Q: How does an antibody grip a surface where greasy helical side chains lie among charged and polar ones? The target is a ribosomal L7Ae/L30e/S12e/Gadd45 family protein from Eubacteriales.

Target sequence: MDNRLLSLLGIARRAGKLCLGSDAVQETALKGGCPLILFASDLSPRTARTVLAAAAKGNVETATLRENMDEIGCAIGKRTGVIAVNDKGFAKKLLALNAED

Starting antibody Fv: VH: DVQLQESGPSLVKPSQTLSLTCSVTGDSISRHPWSWIRKFPGNRLEYMGFVRPDGSAYYNPSLKSRISITRDTSKNQYYLDLNSVTTEDTATYYCANYQLDYWGQGTLVTVSA VL: DIVLTQSPATLSVTPGNSVSLSCRASQSVFIFLHWYQQKSHESPRLLIKYADDRESGIPSRFSGSGSGTDFTLSINSVETEDFGMYFCQQSKSSHGTFGGGTKLEIK

The predicted pose of the binder on its target:
């Protein structure tokens, strides 16, 4: 697997540091926040707006991945468009990898 | 309600460091990211960067190593340092929250010999 | 960098008439496009977030539309307090960029 971001996402999933799916991520954002929320590139506008409203209330940093839900599903074992990263170390590394060309 | 107020010198000489303070009331700066934005003469806005709750920062690549954004949670303040300024850095500087829905009043900084 | 191009640069309108302001992105920003109003000697004011989501307290005469690269801010029945500068801003990249602005002025 040549995708370093997806590989790290898989590691973070196995470490129990990810929260997956729109409803769970919204709850996390509203209950005290988290270091980072990630969106798949093909997330529907309706779902994106709903999660972004929760992220704004929790003042949570967000980023959009170049990878789509299918690619994410292959990497972490569950197809999802919305991920909360509950660890500062993973969040920092994921942000750095997402900023690379 | 969240309120932000910029403070610092209104005049800075070329080659010096521009240093500004944002004082925040109604919210804790340790809970979420906080931003700096500037507006040049001629109405061009530039996003400068933000500081995260853990003290790390994101910087606009156009400002490269000239910029530093830091915070002091005990004073509920965060700071902008911009090194090696030129007259092209003359602008109104704003602090704002990460979501950019709360802005300070802005402070004009003129860089002149 | 994602470049946002606003047009027209200046728009003269008689109060009561409706206008549309354009913002075009150099690459897709999906829905991460926001609109701000800035009057003289004031800070920017958020009007529309995420292309079409009107901020709380903003009059219904303001509406946004578009996705991807082409976005529009519409003001139905312009009022005298609406004159000023309007900026679009994208937040797809971490250092969100602003458009060059459209000045809305009385005709």

A: It has to cover nonpolar surface while compensating any polar group it takes out of water. All structures and outcomes here are computed, and none has been tested experimentally. Numbering runs sequentially along each chain, with antibody residues marked heavy or light. Each trial is compared with the reference, the best design so far.

Q: Heavy Tyr98, in CDR-H3, packs against the target's Glu61. Does Tyr98Lys leave binding better or worse than in the starting design?

A: Worse, by prediction, and no reliable pose emerges. Lysine might seem a natural partner for glutamate, but a flexible charged chain probably cannot replace the ring's broad surface.

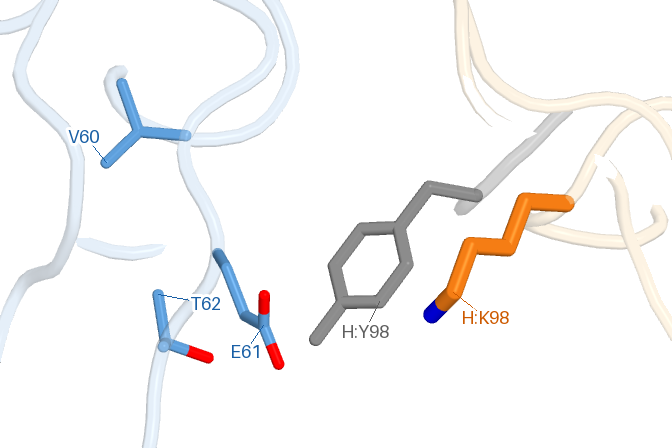
Heavy Tyr98Lys near target Val60, Glu61 and Thr62, with the old side chain gray, the new one orange and target residues blue. Here and below, any dashes link polar atoms that lie close in one sampled model; a bond that most other predictions lack is treated as absent in the text.

Q: Light Ile31, in CDR-L1, rests against the target's Arg49. Does Ile31Ser improve complementarity?

A: No, predicted binding worsens, and the placement of the antibody is uncertain. Arginine has a hydrocarbon stem, which serine is likely too small and polar to cover.

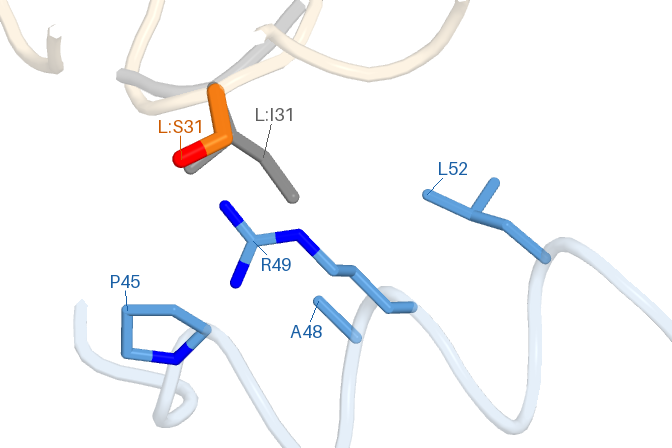
Light Ile31Ser, laid onto the earlier design's pose, with target Pro45, Ala48, Arg49 and Leu52.

Q: Light Tyr50, in CDR-L2, lies against the target's Leu52. Is the antibody a worse binder after Tyr50Phe?

A: Yes, it is predicted to bind worse, with no dependable pose. Only the hydroxyl is removed, so that group may matter, though the starting contacts do not show why.

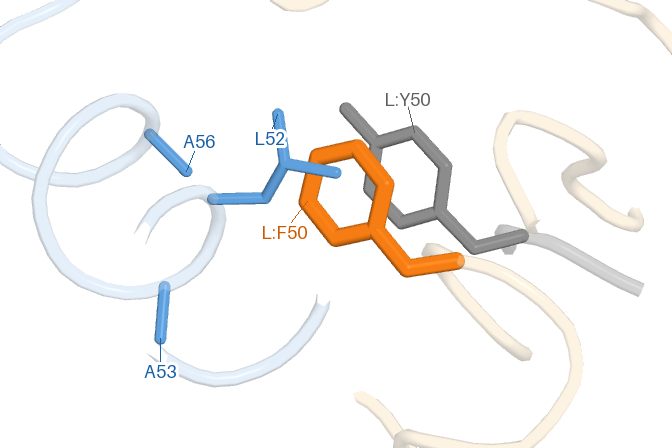
Light Tyr50Phe with target Leu52, Ala53 and Ala56.

Q: Heavy Pro53, in CDR-H2, has no consistent contact with the target. Before I order Pro53Leu, does it hurt binding?

A: No, it is predicted to help, and it joins the reference. The leucine only grazes the target's Asn59, but CDR-H1 engages that residue more fully: heavy His32 and the backbone of heavy Arg31 hydrogen-bond to it, and heavy Pro33 packs against it. The benefit may be indirect, with the neighboring loops settling differently once the proline is gone.

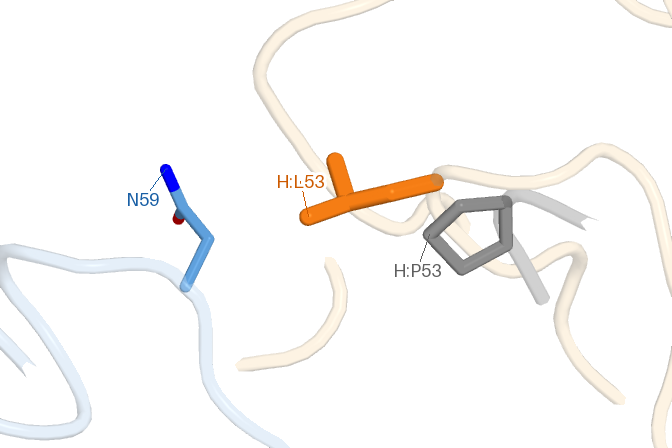
Heavy Pro53Leu with target Asn59.

Q: Heavy His32 now both packs against and hydrogen-bonds to the target's Asn59. How does predicted affinity respond to His32Arg?

A: It holds steady, so histidine stays. Arginine keeps the packing without the hydrogen bond, which suggests that this bond is dispensable.

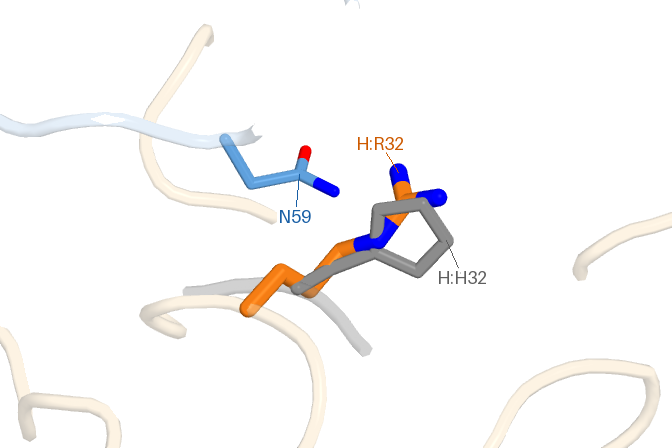
Heavy His32Arg with target Asn59.

Q: Heavy Asp54, in CDR-H2, just brushes the target's Lys88. Is Asp54Asn better or worse than the reference?

A: Far worse in the prediction, with no trustworthy pose. Asparagine keeps the shape but removes the charge, so attraction to the lysine may be lost, or the loop may be disturbed. So faint a contact does not explain the size of the drop.

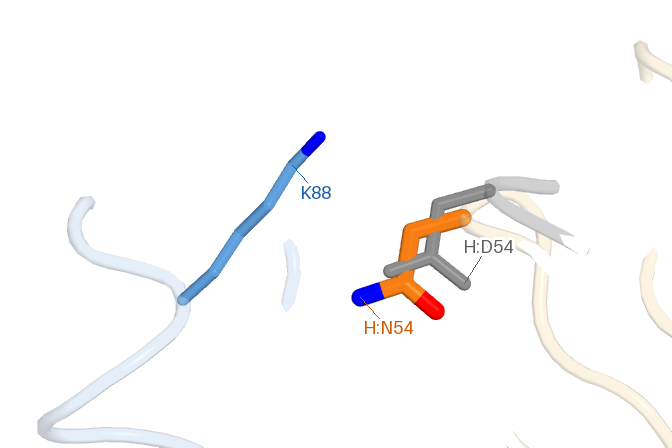
Heavy Asp54Asn with target Lys88.

Q: Heavy Pro33, in CDR-H1, sits against the target's Asn59. Does Pro33Met make a better fit?

A: Yes, predicted binding improves greatly, and methionine is carried forward. It packs against the target's Val60 and Glu61, further along the same loop. Its long, flexible side chain plausibly reaches nonpolar surface that the compact proline cannot.

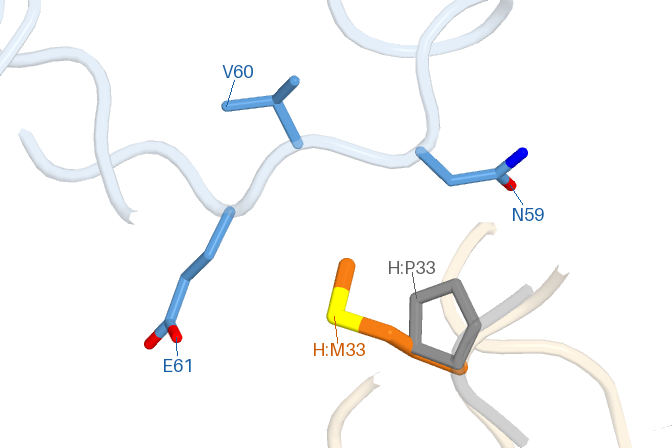
Heavy Pro33Met with target Asn59, Val60 and Glu61.

Q: In this reference, light Ile31 touches the target's Pro45 and Arg49. Does Ile31Phe make a worse binder?

A: Yes, it is predicted to bind far worse. The ring meets the target's Pro45 and Ala48 and leaves Arg49, while light Phe30 loses Pro45 and Ala48 and shifts to the target's Ser41. The bulkier residue appears to crowd its neighbor out.

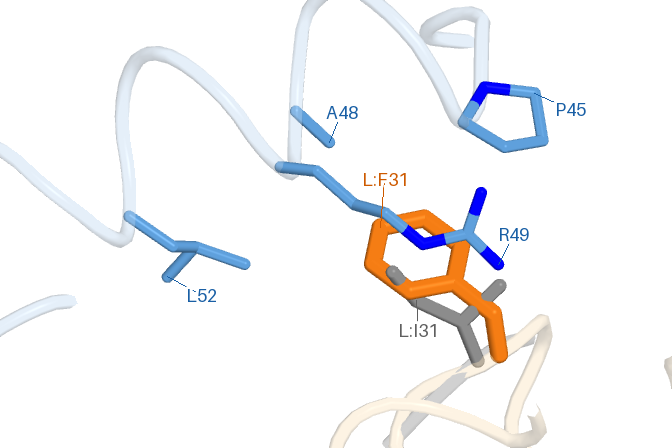
Light Ile31Phe with target Pro45, Ala48, Arg49 and Leu52.

Q: Light Phe30 itself covers the target's Pro45 and Ala48. Would Phe30Leu hurt binding?

A: No, it is essentially neutral in the model and is not kept. Leucine gives up that packing and only skims the target's Ser41, so the ring's contacts seem to contribute little.

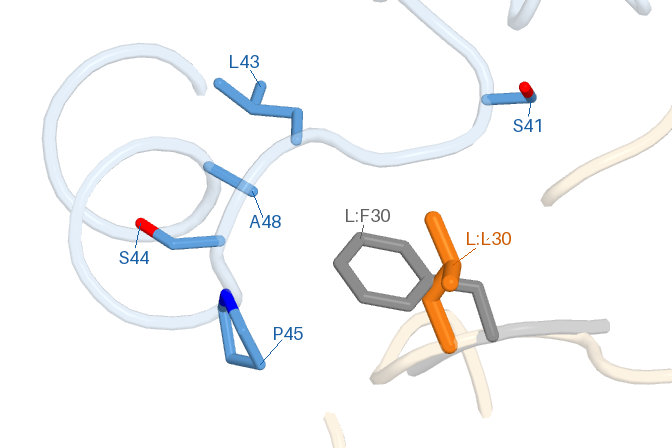
Light Phe30Leu with target Ser41, Leu43, Ser44, Pro45 and Ala48.

Q: Light Asp52, in CDR-L2, forms a salt bridge with the target's Arg49. Describe the change in predicted affinity from Asp52Ile.

A: Predicted affinity rises, and this becomes the reference. Isoleucine packs against Arg49, which has a salt bridge to light Asp53 in this design. An exposed ion pair often gains little over contact with water, so covering the arginine's stem may be worth more.

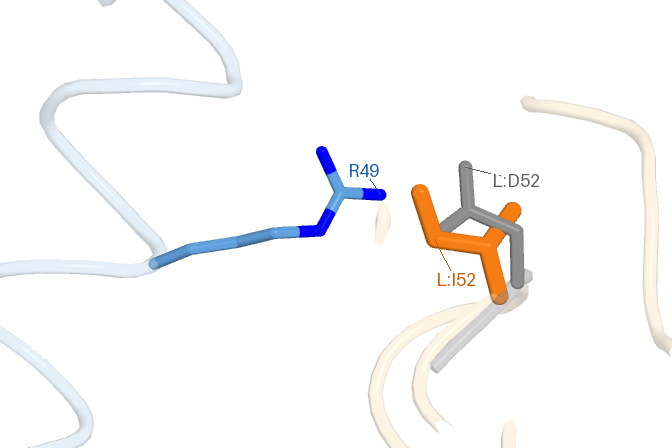
Light Asp52Ile with target Arg49.

Q: With light Ile52 in place, light Ile31 still touches the target's Pro45 and Arg49. Is Ile31Phe better or worse in this setting?

A: Predicted binding is worse, so isoleucine stays. The ring reaches the target's Pro45, Ala48, Arg49 and Leu52, but light Phe30 loses Ala48 and light Phe32 loses the target's Phe39. The ring's wider reach seems to come at the expense of the whole loop's fit.

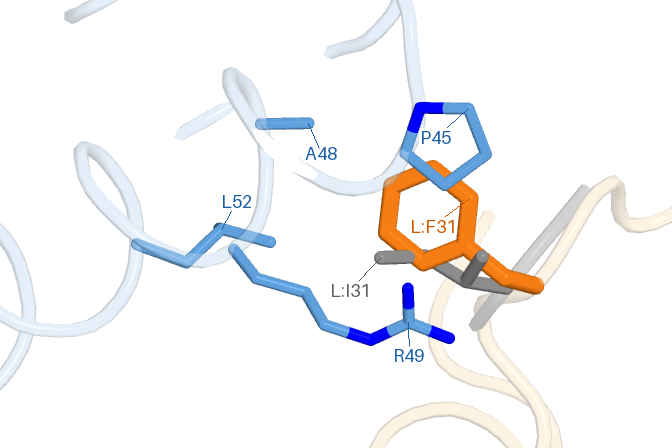
Light Ile31Phe in the light Ile52 background, with target Pro45, Ala48, Arg49 and Leu52.

Q: Light Asp53 has that salt bridge to the target's Arg49. Does Asp53Thr improve complementarity?

A: No, predicted binding is unchanged, and aspartate remains. Threonine hardly reaches Arg49, while heavy Arg52 gains packing against the target's Glu61. Either that compensates or the salt bridge is worth little.

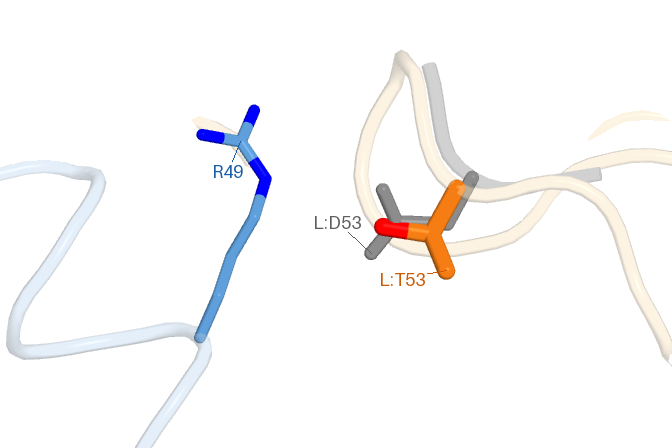
Light Asp53Thr with target Arg49.

Q: Heavy Arg31 hydrogen-bonds through its backbone to the target's Asn59. Is the antibody a worse binder after Arg31Ser?

A: No, it is expected to bind about the same, and the reference stands. Serine makes the same backbone bond, which is probably why the side chain matters so little.

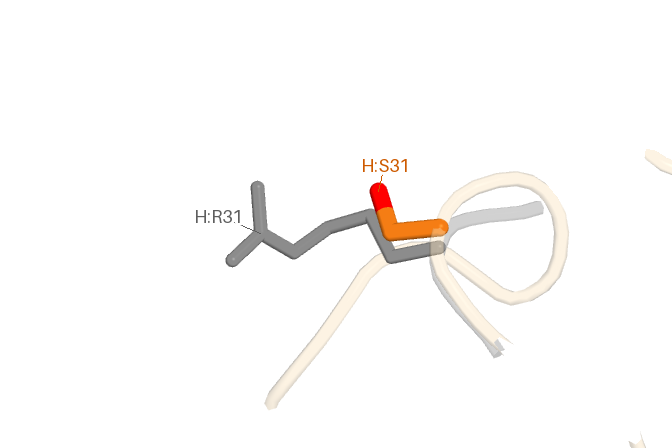
Heavy Arg31Ser, with no target residue close enough to be drawn.

Q: Back to light Phe30, on the target's Pro45 and Ala48. Before I order Phe30Ser, does binding suffer?

A: No, the prediction is essentially neutral, and phenylalanine stays. Serine makes no lasting contact with the target, which again suggests that this position is peripheral.

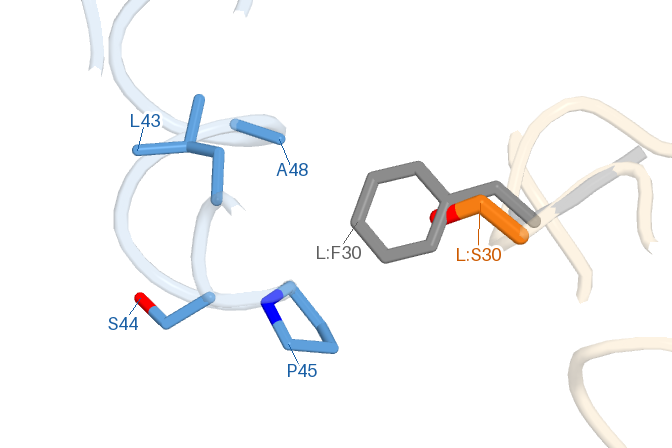
Light Phe30Ser with target Leu43, Ser44, Pro45 and Ala48.

Q: Starting from the same contacts, what does light Phe30Tyr do to predicted affinity?

A: It holds steady, so the substitution is not adopted. Tyrosine keeps the packing on the target's Pro45 and hydrogen-bonds to the backbone of its Leu43 and Ser44. Those bonds may simply replace ones made to water.

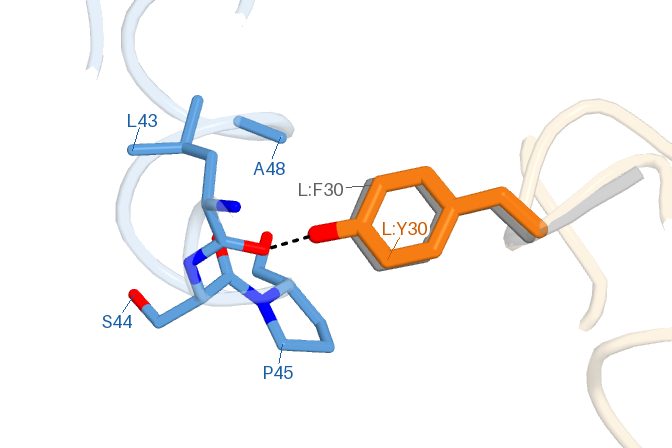
Light Phe30Tyr with target Leu43, Ser44, Pro45 and Ala48.

Q: Which design is best overall?

A: The one carrying heavy Pro33Met/Pro53Leu and light Asp52Ile. It is predicted to bind far better than the start, and its modelled interface is confident.

Final sequences: VH: DVQLQESGPSLVKPSQTLSLTCSVTGDSISRHMWSWIRKFPGNRLEYMGFVRLDGSAYYNPSLKSRISITRDTSKNQYYLDLNSVTTEDTATYYCANYQLDYWGQGTLVTVSA VL: DIVLTQSPATLSVTPGNSVSLSCRASQSVFIFLHWYQQKSHESPRLLIKYAIDRESGIPSRFSGSGSGTDFTLSINSVETEDFGMYFCQQSKSSHGTFGGGTKLEIK

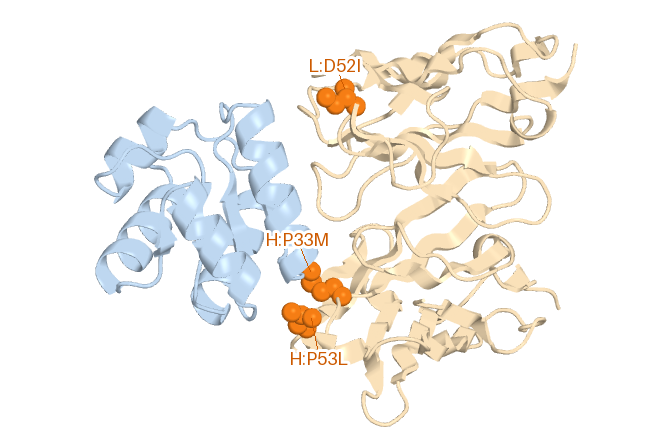
The whole final complex, with the target pale blue, the antibody pale orange and side chains that differ from the start as orange spheres.

Q: What does this target want from a binder?

A: The predictions favor covering two patches. At the target's loop from Asn59 to Glu61, they favor a long nonpolar side chain at heavy 33, leucine over proline at heavy 53, and tyrosine over lysine at heavy 98. Nearby, heavy 54 does best keeping its acid. Heavy Phe50 and Arg52 also meet Glu61, though neither is varied here.

On the target's helix bearing Pro45, Arg49 and Leu52, they favor medium-sized, branched hydrophobic residues at light 31 and 52 against the arginine, and a tyrosine with its hydroxyl at light 50. Light 30 and 53 and heavy 31 and 32 tolerate the substitutions tried, so their visible contacts are a poor guide to their worth.

The predictions argue against making light 31 either small and polar or bulky and aromatic, neutralizing heavy Asp54, and trading snug packing for a charge simply because an opposite charge lies nearby.